Engineer: The target is the RNA polymerase sigma factor YlaC from Planctomycetota, possibly just one domain of it. Its sequence is: MFIQFASEQVDRQSAPSPDPTQSLISSEERQHLQREIAALPPREQEVLVLRLQQGLSYKQIAEVMDLSVSHVGVLIHQAVTRLKQCVVDT

The starting design, a 94-residue minibinder, is: SPPLLSEARRRRLLRALERHGRQFVEDYKALAAERGETDTAEVEREVARLLRRARRARTLRSFRRRVDEFRRFPHSQIPFYEAADLFFALVLRN

Predicted structure:
């Protein structure tokens, strides 16, 4: 997840530093977002992990997931739409 | 007067926006190529223009305004580029 698997990030100096989003949202907001991401359908979760945590492009995600670039865009749109509803509710 | 951004915070916000801008251009090109479209120069120029304007931002409010302009970018043929919206909504939430 973008705000993530914190235990995995602390393991290594070479692990990606948190992106600016971690520094700009509260830990409470981060935990809420993480719970909502975990409730997404599996492909939506995977696309978000690849996009937000690993910073992959649509083309790279398409290669990893064996999908078209257009399909990756649809999955990201579906995932973000669901998460926006959760952010609005809080 | 609006509070100024610290230089460290300003640089972090700009790096994040520049990364997302590059990623948007890359994704736009991949989608355009999938459709057989080859002319992406206008999208690239507009992203570059928006980034130049963001580099001039000195307050969080003005930076958010530049980011909002980026989100409303009219040249997107991608149905609502959602990764950028999620990032910007979460990063700049009130």
């Amino acid at each position: 997840m973008f705000i993530q698997f914190a235990s995995e990030q602390v393991d290594r100096q070479s692990a990606p530093s948190p992106d600016p989003t971690q520094s700009l949202i509260s830990s409470e907001e981060r935990q809420h977002l993480q719970r909502e991401i975990a409730a997404l359908p599996p492909r939506e979760q995977e696309v978000l992990v690849l996009r937000l945590q690993q910073g992959l492009s649509y083309k790279q995600i398409a290669e990893v997931m064996d999908l078209s670039v257009s399909h990756v865009g649809v999955l990201i749109h579906q995932a973000v739409t669901r998460l926006k509803q959760c952010v609005v509710d809080t | 007067s609006p509070p100024l951004l610290s230089e460290a915070r300003r640089r972090r916000l700009l790096r994040a926006l520049e990364r997302h801008g590059r990623q948007f251009v890359e994704d736009y090109k991949a989608l355009a190529a999938e459709r057989g479209e080859t002319d992406t120069a206008e999208v690239e120029r507009e992203v570059a223009r928006l980034l130049r304007r963001a580099r001039r931002a000195r307050t969080l409010r003005s930076f958010r305004r530049r980011v909002d302009e980026f989100r409303r970018f009219p040249h997107s043929q991608i149905p609502f580029y959602e990764a950028a919206d999620l990032f910007f909504a979460l990063v700049l939430r009130n």

How does it sit?

Analyst: The structures and binding effects are all computed, and none has been tested experimentally. The binder's first helix runs past target L24, R51, S57, Y58, V69 and S70. A binder loop carrying Y81 and E82 reaches target R51, Y58 and the helix around H77. The binder's fourth helix meets target T21, L24, L33, L83, K84 and V87.

Engineer: What does the binder substitution D27R do?

Analyst: It is predicted to weaken binding greatly. Binder D27 forms a salt bridge with target R51 and lies against Y58, hydrogen-bonding to its backbone. The variant has no reliable placement, but arginine would plausibly put a long, positive side chain where R51 favors an acid.

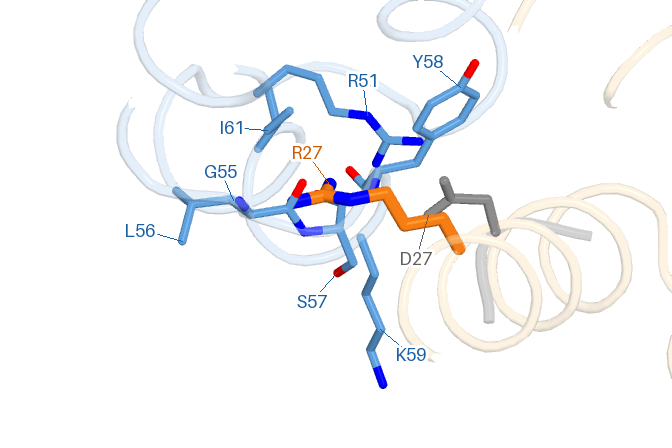
Binder D27R, overlaid on the parent's pose near target R51, S57 and Y58, with the old side chain gray, the new one orange and target residues blue. These views use one predicted model apiece and draw its polar contacts as dashes; the text follows the consensus of the predictions, so the two can differ.

Engineer: Back on the starting design, what about L31A?

Analyst: That is also expected to weaken binding sharply. Binder L31 nestles against target Y58, V69 and S70, and with alanine the complex becomes uncertain. A lone methyl group probably cannot fill that largely nonpolar space.

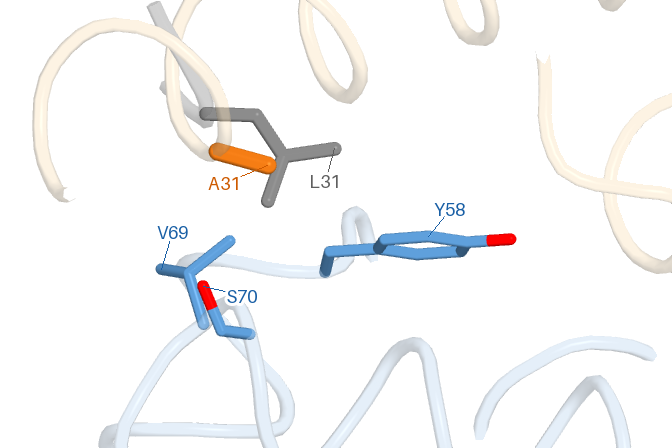
Binder L31A beside target Y58, V69 and S70.

Engineer: And D85E/L86R/L90W?

Analyst: Predicted binding is far weaker. In the parent, binder D85 pairs with target K84, L86 touches target L83, and L90 touches target L33 and V87. The variant lengthens the acid and brings charge and bulk to nonpolar contacts. Without a dependable pose, no one substitution can be blamed.

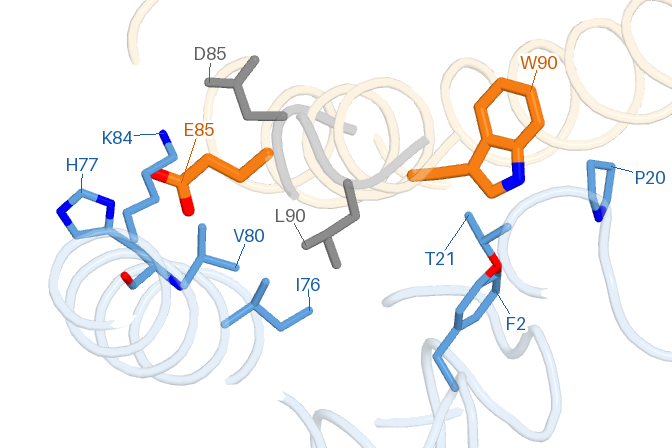
Binder D85E and L90W, overlaid on the parent's pose near target T21, H77, V80 and K84.

Engineer: How does A16L/E26M/Y81W fare?

Analyst: It is predicted to weaken binding substantially, leaving the docking unresolved. Binder A16 only grazes target P20, E26 hydrogen-bonds to target S57, and Y81 hydrogen-bonds to target R51 while resting against Y58. Methionine and tryptophan lack the oxygens for those side-chain bonds, though the three effects cannot be separated.

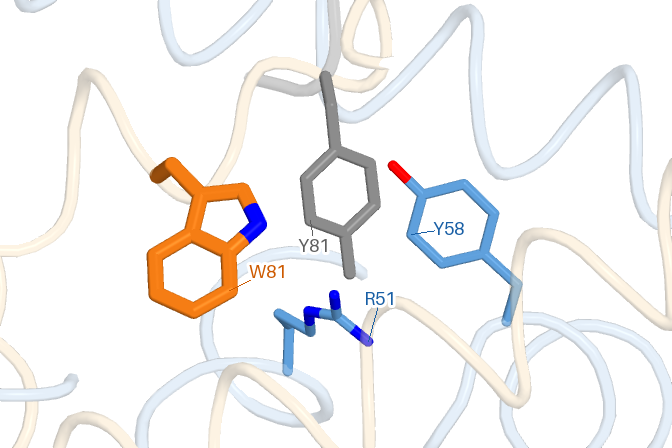
Binder Y81W, overlaid on the parent's pose beside target R51 and Y58.

Engineer: What comes of L31E/E34Y/A83R?

Analyst: A large predicted weakening, again with no trustworthy placement. Binder E34 normally hydrogen-bonds to the backbone of target V69 and S70 and to the S70 side chain, and tyrosine is unlikely to reproduce that. The step also charges the nonpolar position 31 and puts arginine at binder 83, close to target R51. Any of these could contribute.

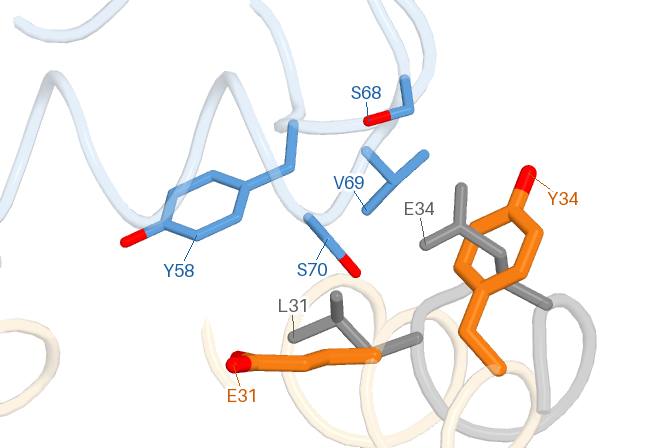
Binder E34Y and L31E beside target Y58, S68, V69 and S70.

Engineer: What does Q23M do?

Analyst: It is predicted to strengthen binding, so this design becomes the parent. Binder Q23 lies against target R51, and methionine keeps that contact while adding G55. Its flexible, nonpolar chain may suit the hydrocarbon stretch of the arginine. Elsewhere, binder R12 gains contact with target Q22 and L24, and binder R19 with target S7.

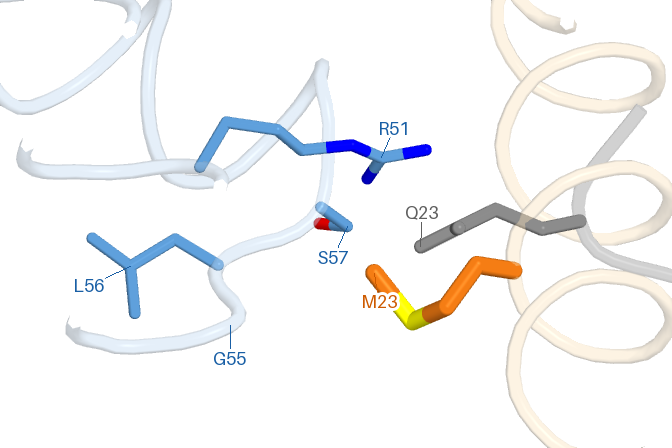
Binder Q23M among target R51, G55, L56 and S57.

Engineer: With M23 in place, what about R19Y/F80Q/E82Q?

Analyst: Binding is expected to strengthen, and all three are carried forward. Binder R19 hydrogen-bonds to the backbone of target A6 and Q9, whereas Y19 lies against target D19 and P20. Binder H20 also gains hydrogen bonds to target D19 and T21. The loop gives up contacts, with binder 80 losing its hold on target Y58 and binder 82 its hold on H77 and V80. An aromatic ring against proline is a plausible benefit, but it is not tested alone.

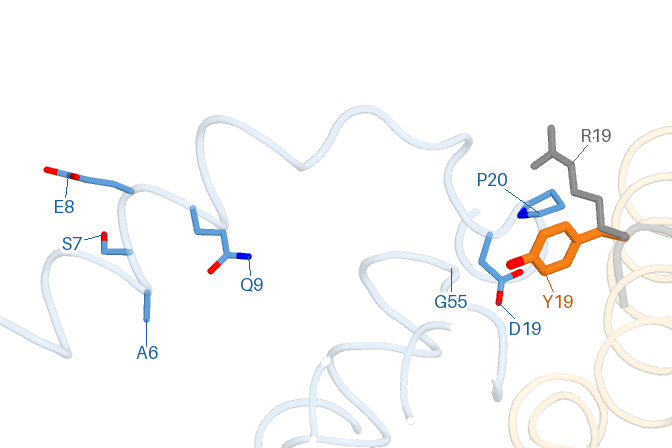
Binder R19Y with target A6, S7, Q9, D19 and P20.

Engineer: What happens with V91I?

Analyst: The prediction is weaker binding, so valine stays. Both residues touch target L24. Binder A89 and L90 gain contact with target V88, while binder L86 loses target L33. The extra carbon may nudge the fourth helix, but the contacts offer no clear cause.

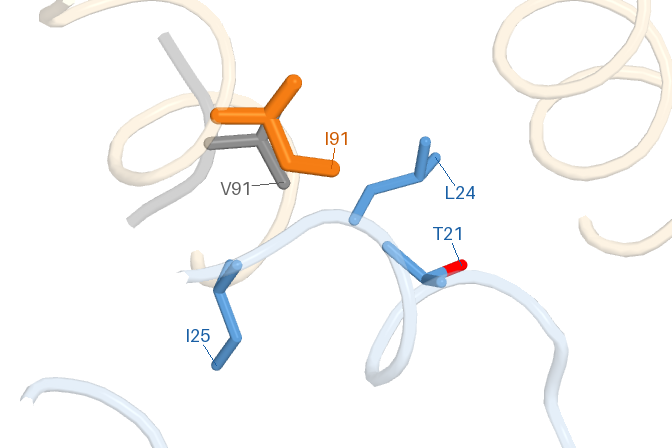
Binder V91I beside target T21, L24 and I25.

Engineer: And R15V/E34N/R71K?

Analyst: Together they are predicted to weaken binding markedly, and no convincing complex emerges. Binder R15 touches target P20, and binder R71 sits near target K84, a like-charge pairing that lysine would preserve. Asparagine at binder 34 is shorter than glutamate and neutral, so it may miss the bonds to target V69 and S70, although its share is unknown.

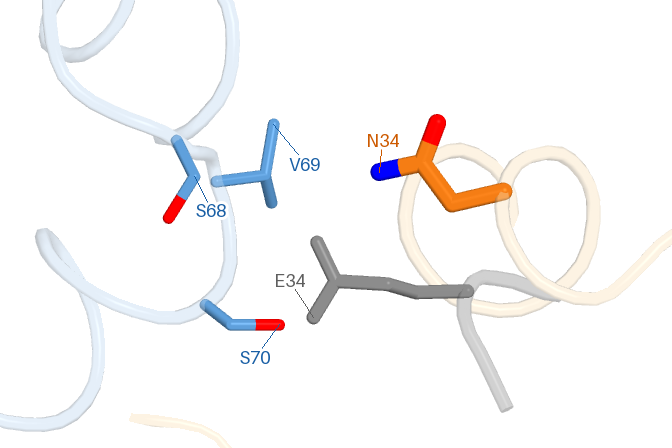
Binder E34N beside target S68, V69 and S70.

Engineer: What does D27E do?

Analyst: It greatly weakens predicted binding despite keeping the charge, and the binder's position becomes unclear. Aspartate reaches both target R51 and the Y58 backbone, and one more methylene probably spoils that geometry. Taken with D27R, this suggests that length matters here, and that an acid alone is not enough.

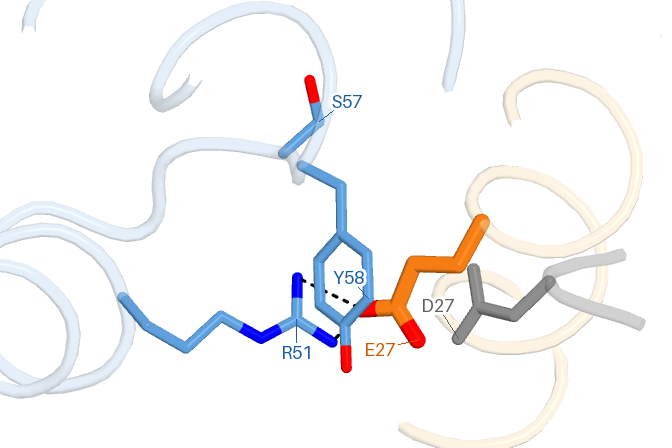
Binder D27E beside target R51, S57 and Y58.

Engineer: How about D68E?

Analyst: This one is predicted to strengthen binding and joins the parent. Neither residue at binder 68, in the third helix, has a lasting contact with the target. Elsewhere, binder E34 settles against target S70, Y81 regains its bond to target R51, and Q82 bonds to the backbone of target H77. Binder L13 loses target L24, and H20 loses its bonds to target D19 and T21. Any benefit seems indirect, and its mechanism is unclear.

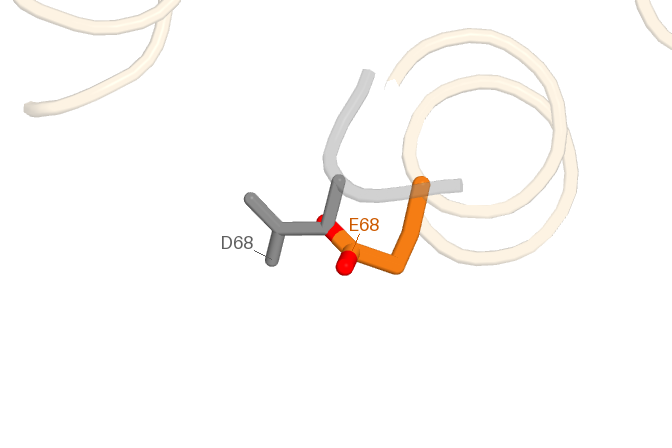
Binder D68E, with no target residue close enough to be drawn.

Engineer: On that parent, what does A83S do?

Analyst: Modeled binding weakens a great deal. Binder A83 rests against target Y58, and serine trades that for a hydrogen bond to target R51. Contacts from binder A16 to target P20, E34 to target S70 and Q80 to target H77 loosen, though others appear. The site seems to prefer a small nonpolar group, and a new hydrogen bond need not be a net gain.

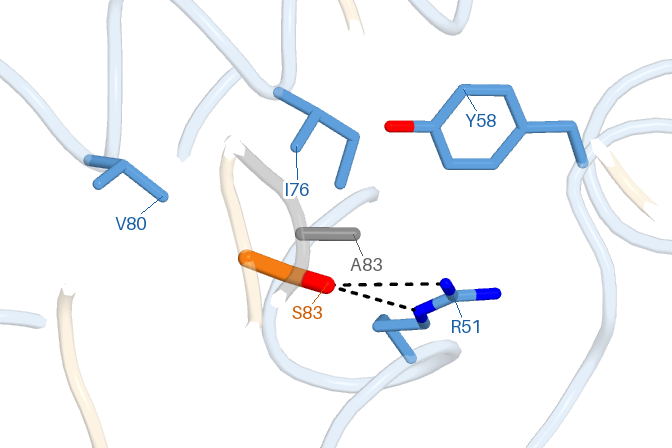
Binder A83S among target R51, Y58, I76 and V80.

Engineer: And Y81E?

Analyst: It is predicted to weaken binding. Binder Y81 engages target R51 and Y58, while glutamate instead meets target H77 and V80 and forms a salt bridge with K84. Binder Q82 loses its bond to the H77 backbone, and binder R71 comes near the like-charged K84. The new salt bridge apparently cannot repay those changes.

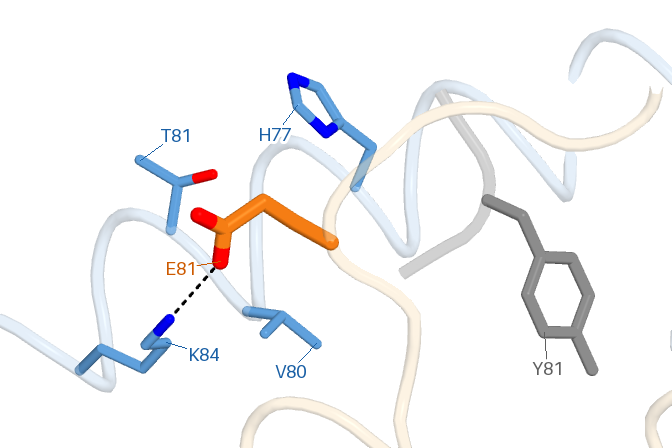
Binder Y81E near target H77, V80, T81 and K84, with the parent overlaid on the new pose.

Engineer: What is the outcome of R9G/L31D/E34F?

Analyst: Much weaker predicted binding, with no credible arrangement of the chains. Binder R9 only brushes target L24, but glycine can destabilize a helix. Aspartate brings charge to the nonpolar contact with target Y58 and V69, and phenylalanine cannot make glutamate's bonds to target V69 and S70. Their separate costs are unknown.

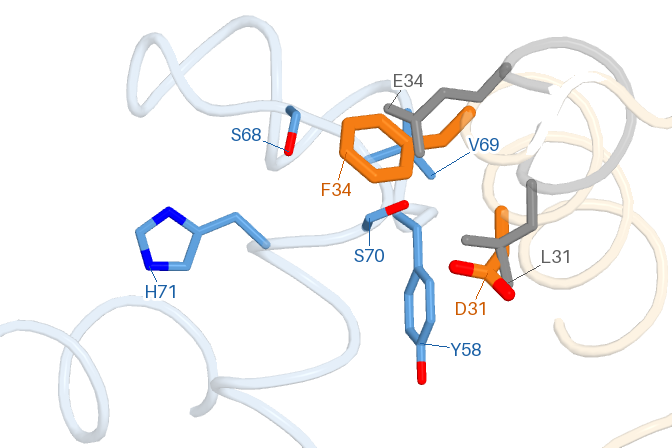
Binder E34F and L31D, overlaid on the parent's pose near target Y58, V69 and S70.

Engineer: What about L86K?

Analyst: Lysine there is expected to weaken binding severely. Binder L86 touches target L83, whereas K86 finds no stable partner, and binder Y81 loses its bond to target R51. A positive charge probably fits poorly against this nonpolar surface, which is consistent with the earlier step containing L86R.

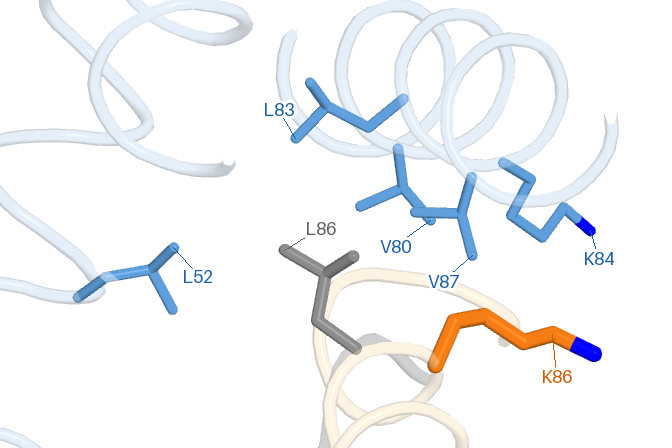
Binder L86K near target L52, V80, L83, K84 and V87.

Engineer: And R12P/D27S/Y81Q?

Analyst: That is predicted to weaken binding heavily, and the binder shifts position. Binder R12 bonds to the backbone of target S23 and lies against L24, which proline merely skims. Binder S27 and Q81 leave target R51 and Y58, with S27 just brushing target R12 and Q13, and Q81 target R30. Binder M23 loses target R51 and S57 too. Lost polar bonds and a helix-disrupting proline could both contribute.

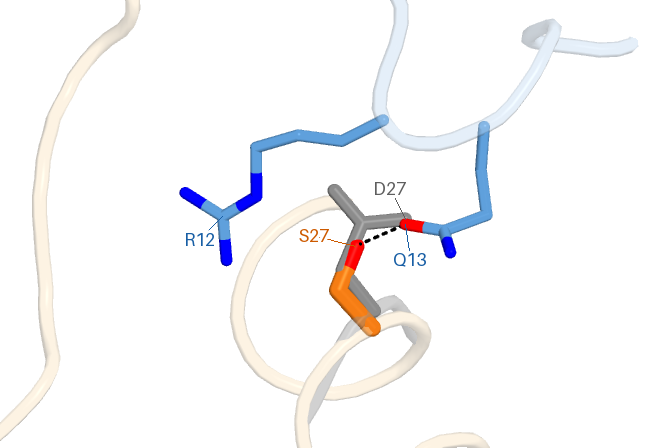
Binder D27S near target R12 and Q13, with the parent overlaid on the new pose.

Engineer: Which design comes out best overall?

Analyst: The one carrying R19Y/Q23M/D68E/F80Q/E82Q. It is predicted to bind far more strongly than the start, with a confidently modeled interface. Its sequence is: SPPLLSEARRRRLLRALEYHGRMFVEDYKALAAERGETDTAEVEREVARLLRRARRARTLRSFRRRVEEFRRFPHSQIPQYQAADLFFALVLRN

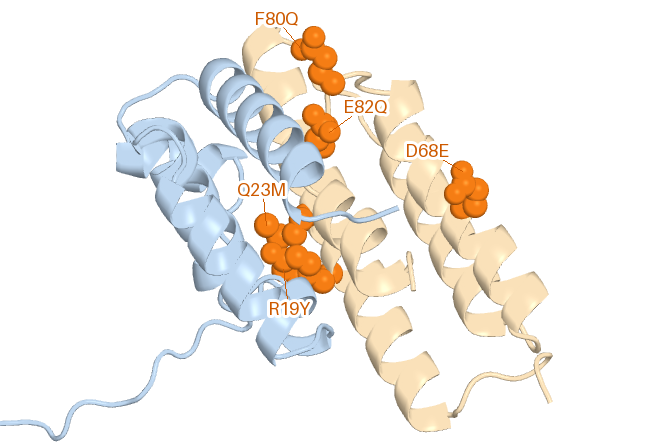
The whole final complex, with the target pale blue, the binder pale orange and side chains that differ from the start as orange spheres.

Engineer: So what does this target want from a binder?

Analyst: The predictions favor a close fit around target R51 and Y58: aspartate at binder 27, methionine at 23, tyrosine at 81 and alanine at 83. They also favor leucine at binder 31 against target Y58 and V69, leucine at 86 against target L83, and valine over isoleucine at 91 beside target L24. Glutamate at binder 68 is preferred without a direct contact.

Other preferences rest on grouped substitutions and are less certain. These include binder E34 bonding to target V69 and S70, Y19 against target P20, Q80 and Q82 near target H77, D85 paired with target K84, and L90 against target V87.

The predictions argue against lengthening or reversing the acid at binder 27, shrinking 31, and putting charged or polar groups on the nonpolar contacts. Even a new hydrogen bond or salt bridge is disfavored in the steps where it costs a contact with target Y58.